A cysteine on a helix, with acidic residues a turn or so away, is the most distinctive feature of this site on the transport and Golgi organization protein 1 homolog of Polyodon spathula. The binder is an antibody Fv. All structures and outcomes here are computed predictions, untested by experiment.

Target sequence: LLKEARSWEEQYRELSEQMKTLQKSQKDSEDTIACKDNEIKVLSDCITELRQLETEAKCETVELQKGDAKSNEETQGKKNDAMKNKIKQMTDVSRIKTTLTIVEGERDRYKAKLLAEENSRHQLEGSLYICSC

Starting design: VH: EVQLQESGPSLVKPSQTLSLTCSVTGDLFILNGLSWIRKFPGNKLEYMGYIGLAGRSGYHPSLKSRISITRDTSKNQHYLQLSSVTTEDTATYYCANKQLVYWGEGTLVTVSA VL: DIVLTQSPATLSVTPGDSVSLSCRASQSIRPFLHWYQQKSHESPRLLIKYKDQLMSGIPSRFSGSGSGTDFTLSINSVETEDFGMYFCQQSSGSPPTFGGGTKLEIK

Here is the predicted structure of the unmutated complex.
Amino acid sequence: LLKEARSWEEQYRELSEQMKTLQKSQKDSEDTIACKDNEIKVLSDCITELRQLETEAKCETVELQKGDAKSNEETQGKKNDAMKNKIKQMTDVSRIKTTLTIVEGERDRYKAKLLAEENSRHQLEGSLYICSC
Amino acid sequence: EVQLQESGPSLVKPSQTLSLTCSVTGDLFILNGLSWIRKFPGNKLEYMGYIGLAGRSGYHPSLKSRISITRDTSKNQHYLQLSSVTTEDTATYYCANKQLVYWGEGTLVTVSA
Amino acid sequence: DIVLTQSPATLSVTPGDSVSLSCRASQSIRPFLHWYQQKSHESPRLLIKYKDQLMSGIPSRFSGSGSGTDFTLSINSVETEDFGMYFCQQSSGSPPTFGGGTKLEIK
């Protein structure tokens, strides 16, 4: 009887240590998800800002084409600059979208890990309850 | 590779406007906007404000009445103006990207009669 | 503003010692705490982002831990190039704020 009681105490201690380790892992996963969500927001805001700048450049180009019947060096220079800015912005948006897809995939992996950890915690809670009775 | 470098006068008289330029070279994609930070004597760091990729600025509330952050995208330059300076504005001024990963070398500005 | 309190203000050590630098926030900043090193006549260098993510090119003797309001930067076996100022910075609230710094100096 005393040897059986000491064996249950050791099992309870082992399960309690596993619970502590799992709780730490859950917290770390939550923090990682928060970091990835912040990175996603930053990248999404960048895309939004670049698209707004692209829209403004397109409006300036249309105004130059509509407003003037003149073809002088200054007007042609402004059209060329607007086109160069548009091409640069489209390239930047494409690079940012690629990075965003990678970060979203990483965040989703940690979300799946957190769900698995929650299921494991529920199983350990059941085992600890049995050992405490 | 990204490089930032601050430039401007090292001595400014009280009540004048402090004007600094940040010159940016390299791949601008990774900057995602630009910030100004200053370090006071005694190692106290203060975030001053930013300008985003679309040209919208945001400022520290304590500086909002005297600060302007602007840019010239054709020159890859960003500008800090701080009006009505006092000796309390003496500091080393840095430009950095918005995430505060890439920093310039810093420039000491002394405000003295 | 979120206040970051760093301690100790100065830490005098011999190369080879292991040290821990503390940063405490006035409210929870979750993992949005970053660590910088600044040597004399240099600009700040980001060592660790988001409490524990070591930046590329930073030696593995640097590590970060903590969450919420209490954060620690650890240097295992300090080297001579590690002496200088260390700052924490939060990105949870607006504006971003910095701690007052810890000076790591040779004993």

Numbering runs sequentially along each chain, not by an antibody scheme. Initially, the light chain covers the target from D31 to N38, while the heavy chain meets that cysteine, C46, along with E49, L50 and R95.

We begin with heavy-chain L53V, in CDR-H2. The leucine lies against target C46, E49 and L50, and its backbone hydrogen-bonds to E49. Predicted binding is essentially unchanged. Valine gives up the packing on E49 but retains the rest, which apparently suffices. The starting design stays.

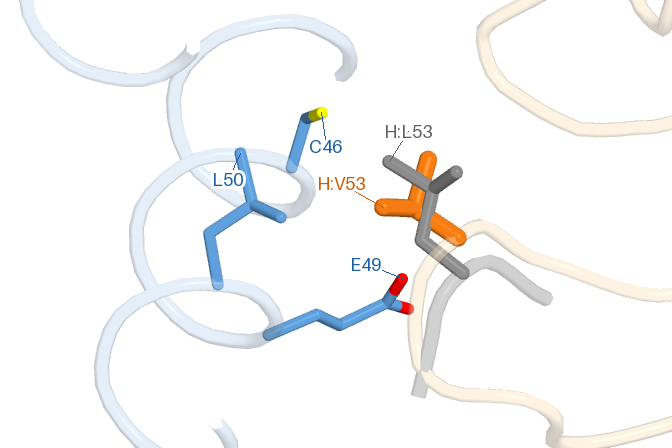
Heavy-chain L53V beside target C46, E49 and L50, with the old side chain gray, the new one orange and target residues blue. The close-ups each come from a single predicted structure, whose polar contacts are dashed; the text follows the consensus of the predictions, so the two can differ.

Light-chain K51N replaces a CDR-L2 lysine that rests on target D31 and forms a salt bridge with it. The variant ranks about level and is set aside. Asparagine makes no lasting contact, but light-chain R30 now pairs with D31, perhaps making up for the lost charge.

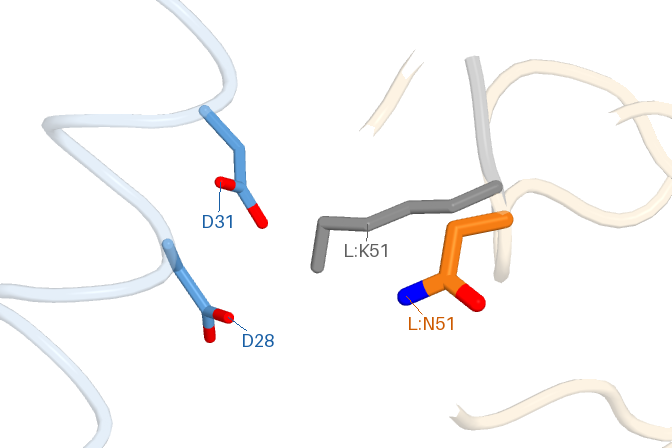
Light-chain K51N with target D28 and D31.

Next come heavy-chain Q99H and light-chain R30H, whose original residues only graze target V42 and A34, respectively. Together they are predicted to weaken binding greatly. The variant has no reliable placement on the target, and such faint original contacts do not explain why.

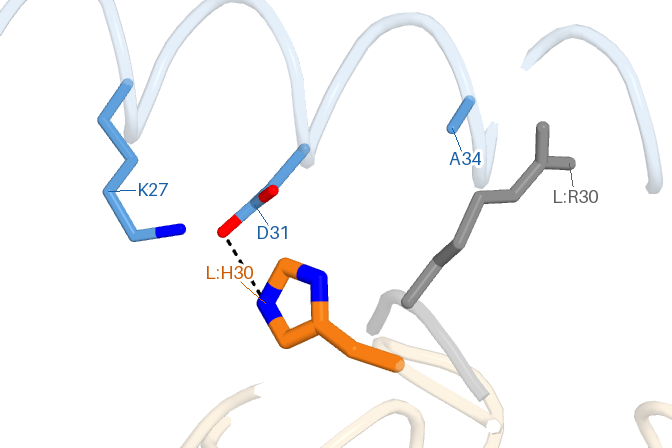
Light-chain R30H near target K27, D31 and A34.

Heavy-chain R56Q is paired with light-chain Y50R. The original arginine brushes target E49, while the tyrosine lies on target C35 and hydrogen-bonds to N38. This variant ranks far lower, and its docking is uncertain. A long, charged side chain may suit the surface at C35 poorly, though the heavy-chain replacement could also be responsible.

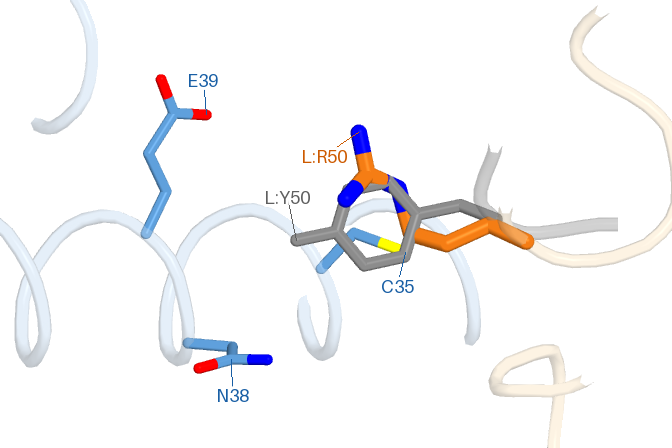
Light-chain Y50R beside target C35, N38 and E39.

Light-chain Y50N changes the same tyrosine, this time alongside heavy-chain I30M, at a position with no stable target contact. The pair is predicted to strengthen binding and becomes the best design so far. Asparagine stays on target C35 without the hydrogen bond to N38, and light-chain F32 now reaches C35 too. The smaller residue may let that ring settle closer, but the methionine, though still out of contact, could contribute.

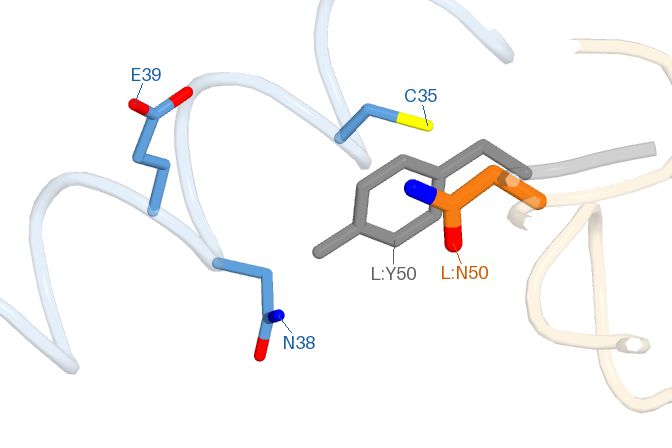
Light-chain Y50N with target C35, N38 and E39.

Heavy-chain D27F removes a salt bridge to target R95, and heavy-chain L53K replaces the leucine that packs and hydrogen-bonds at target E49. The combination is expected to hurt badly. No trustworthy pose emerges. Lysine might seem a natural partner for a glutamate, but here it may bring charge too near nonpolar C46 and L50 of the target. Its effect cannot be separated from that of the phenylalanine.

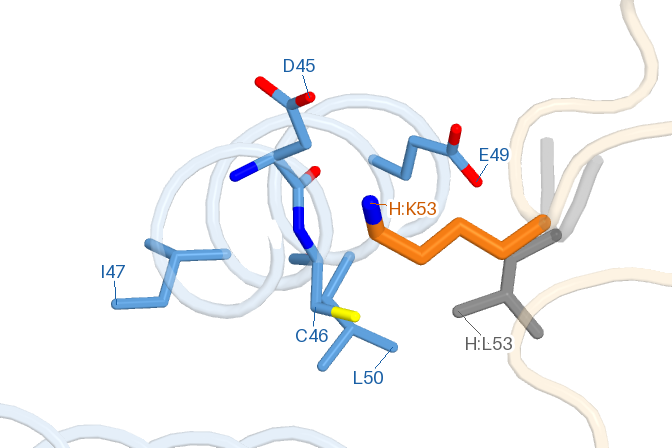
Heavy-chain L53K, with the variant laid onto the earlier design's pose, near target D45, C46, I47, E49 and L50.

Consider heavy-chain F29M with heavy-chain G52H. The phenylalanine sits against target D92, R95 and I96, and the glycine scarcely reaches target E49. The ranking hardly moves, so neither is kept. Methionine holds D92 and I96 but loses R95. At E49, histidine adds packing and heavy-chain R56 gains a salt bridge, while the backbone hydrogen bond from heavy-chain L53 disappears. Gains and losses plausibly cancel.

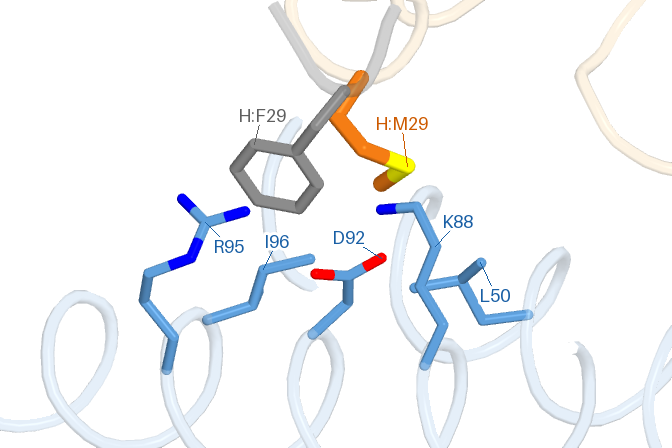
Heavy-chain F29M among target L50, K88, D92, R95 and I96.

Heavy-chain F29W enlarges that same ring, and heavy-chain R56E reverses the charge of a residue now just touching target Q52. The variant is predicted to diminish binding. Tryptophan meets target L50, D92 and I96, the glutamate finds no steady partner, and heavy-chain D27 loses its salt bridge to target R95. Repulsion between the new glutamate and this acidic stretch of the target is one possible cause.

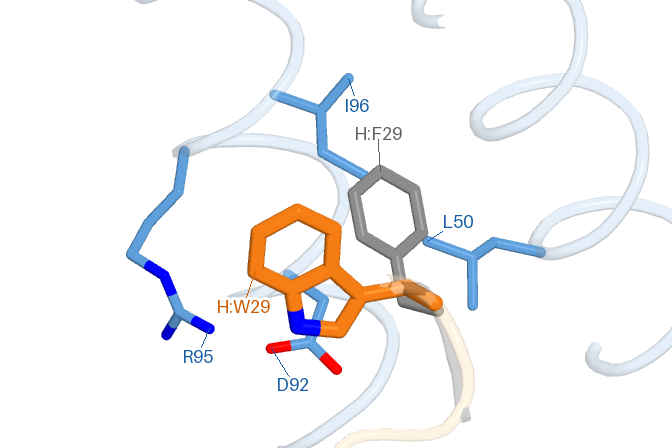
Heavy-chain F29W, with the old binder laid onto the new pose, near target L50, D92, R95 and I96.

Heavy-chain L34W alters a CDR-H1 residue that has no regular contact with the target. It ranks higher and is carried forward. Tryptophan makes no such contact either, but heavy-chain M30 now lies against target L43, suggesting that the added bulk repositions the loop from within. The salt bridge from heavy-chain D27 to target R95 is lost, so it seems dispensable.

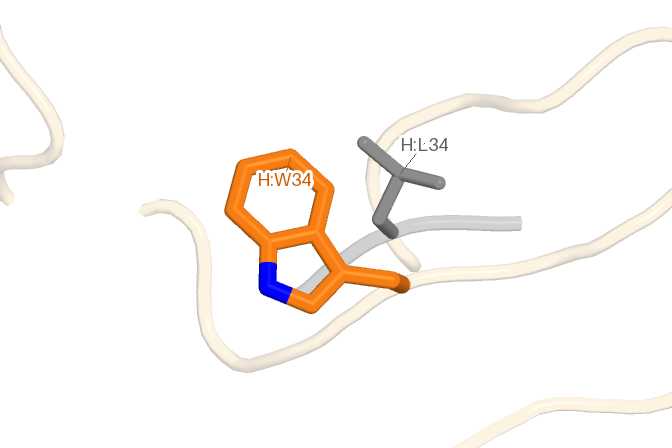
Heavy-chain L34W, with no target residue near enough to draw.

Now take heavy-chain G52T with light-chain K51A. The glycine is at the fringe of target E49, and the lysine now forms salt bridges with target D28 and D31. Predicted binding stays much the same, and the variant is not adopted. Threonine packs against E49 and hydrogen-bonds to it, and heavy-chain R56 adds a salt bridge there. Alanine loses the lysine's contacts, and light-chain P31 leaves target A34. A gain at one end of the site may offset a loss at the other.

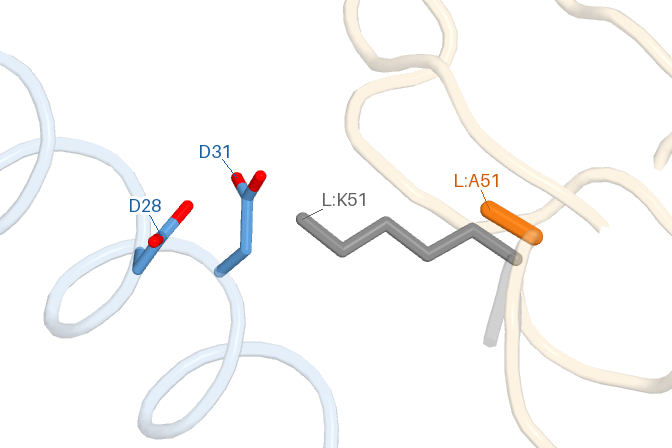
Light-chain K51A with target D28 and D31.

Heavy-chain N32Q and light-chain N50R each replace an asparagine resting on a target cysteine, C46 and C35 respectively. A large drop in binding is predicted, with no dependable pose. Both replacements are longer and may crowd these close contacts. Arginine at light-chain 50 has now appeared in two much poorer variants, though never alone.

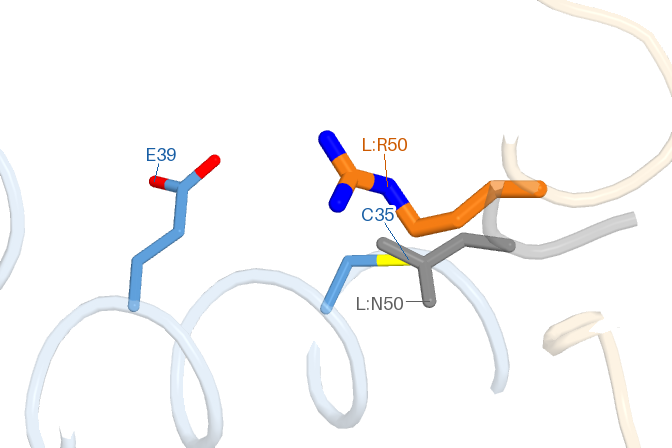
Light-chain N50R near target C35 and E39.

Heavy-chain F29V shrinks the side chain that covers target D92, R95 and I96. This variant ranks far below the best design so far. Valine loses hold of the target and the pose shifts, separating heavy-chain M30, N32 and A54 from target L43, C46 and Q52, respectively. The ring probably acts as an anchor that valine is too short to replace.

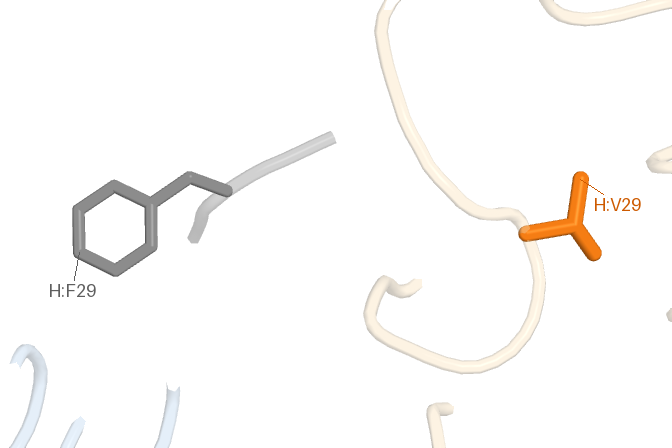
Heavy-chain F29V, with the old binder laid onto the new pose and no target residue close enough to draw.

Heavy-chain F29W returns, now alone, in place of the same phenylalanine. It is expected neither to help nor to hurt, and phenylalanine stays. Tryptophan preserves the packing on target D92, R95 and I96, so a larger ring seems to fit. That casts suspicion on heavy-chain R56E in the earlier pairing, although the background has since gained heavy-chain W34.

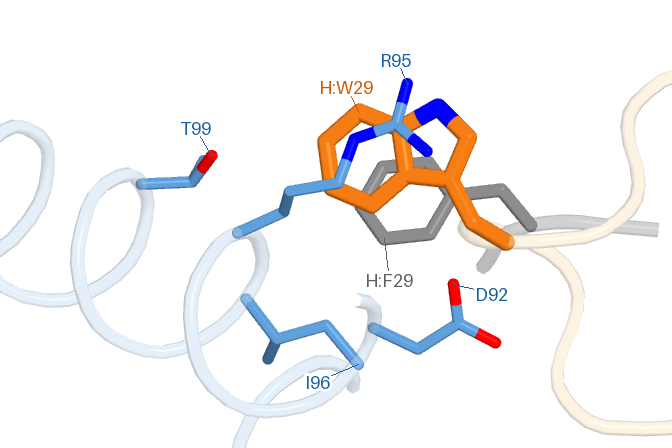
Heavy-chain F29W beside target D92, R95, I96 and T99.

In CDR-L1, light-chain R30S accompanies light-chain F32P. The arginine skims target D31 and A34, whereas the phenylalanine spreads over target A34, C35 and N38. The pair is predicted to weaken binding severely, and the Fv cannot be placed with confidence. Proline is the likelier cause, since it removes a broad packing surface and constrains the backbone, but it is not tested alone.

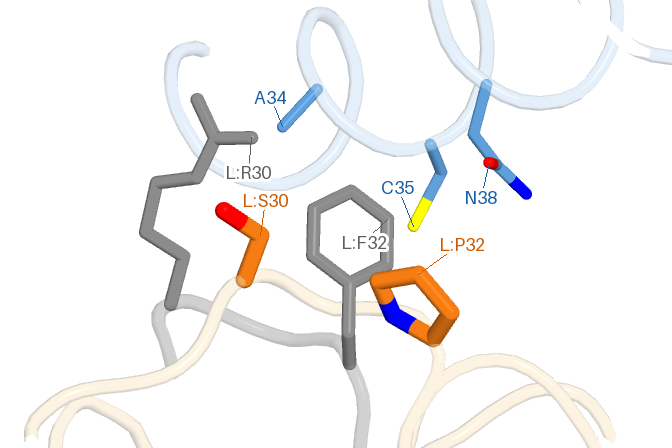
Light-chain F32P and R30S with target A34, C35 and N38.

Heavy-chain G52Y and light-chain R30G replace the glycine at the edge of target E49 and that same lightly engaged arginine. This variant is predicted to boost binding and takes over as the best design so far. Tyrosine lies across target D45 and E49, while the new glycine only brushes target D31. Histidine and threonine at heavy-chain 52 reached E49 alone, so spanning a helical turn may matter, though the light-chain replacement may share the credit.

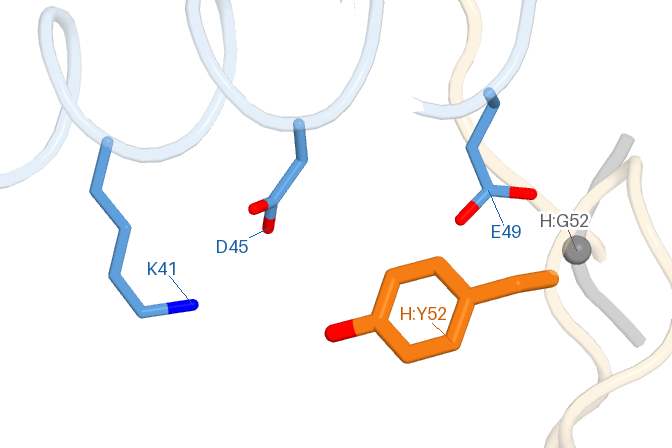
Heavy-chain G52Y near target K41, D45 and E49.

Heavy-chain F29I is combined with light-chain P95L. The phenylalanine still covers target D92, R95 and I96, and the proline has no persistent target contact. The variant ranks lower and is dropped. Isoleucine touches the same residues and leucine stays clear of the target, but heavy-chain Y52 loses target D45. A branched side chain may seat the heavy chain less well, or losing the proline may reshape CDR-L3.

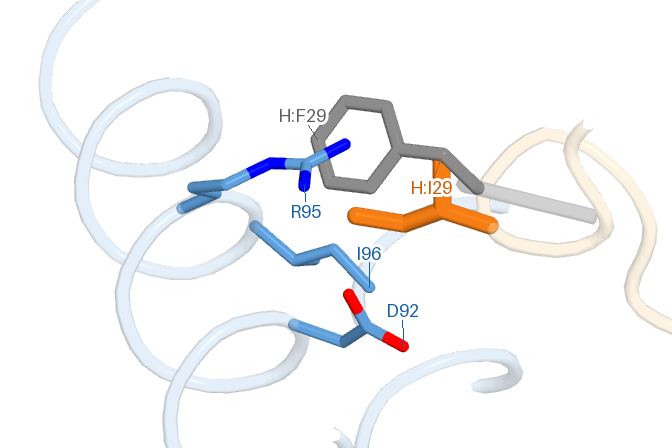
Heavy-chain F29I with target D92, R95 and I96.

The best design overall carries heavy-chain I30M, L34W and G52Y with light-chain Y50N and R30G. It ranks far above the start, and its interface is predicted with confidence.

Final design: VH: EVQLQESGPSLVKPSQTLSLTCSVTGDLFMLNGWSWIRKFPGNKLEYMGYIYLAGRSGYHPSLKSRISITRDTSKNQHYLQLSSVTTEDTATYYCANKQLVYWGEGTLVTVSA VL: DIVLTQSPATLSVTPGDSVSLSCRASQSIGPFLHWYQQKSHESPRLLIKNKDQLMSGIPSRFSGSGSGTDFTLSINSVETEDFGMYFCQQSSGSPPTFGGGTKLEIK

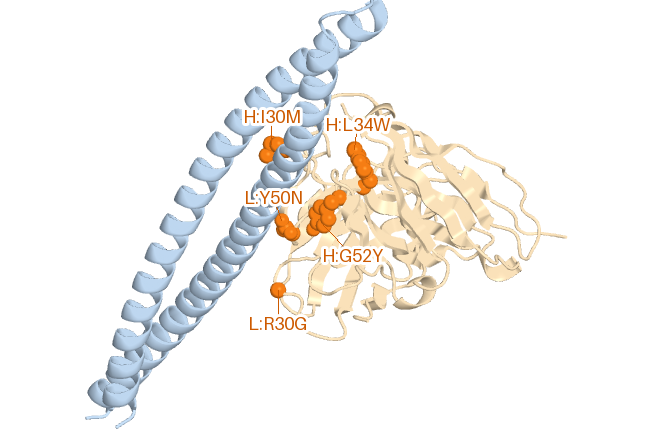
The final complex, with the target pale blue, the binder pale orange and side chains that differ from the start as orange spheres.

The predictions favor a large hydrophobic side chain at heavy-chain 29, against target D92, R95 and I96. Phenylalanine and tryptophan serve, methionine is tolerated in a pairing, and valine should be avoided. At target D45 and E49 they favor tyrosine at heavy-chain 52, beside a nonpolar residue at 53 whose backbone hydrogen-bonds to E49. Tryptophan at heavy-chain 34 appears to help indirectly, with methionine at 30 meeting target L43.

Around the target's cysteines, the favored design has compact asparagines at heavy-chain 32 and light-chain 50, plus a ring at light-chain 32 over target A34, C35 and N38. Light-chain K51 complements target D28 and D31, but seems replaceable. On the weaker evidence of paired replacements, the predictions discourage arginine at light-chain 50, proline at light-chain 32, lysine at heavy-chain 53 and glutamate at heavy-chain 56. Acidic as this site is, they favor close packing along its helices over added positive charge.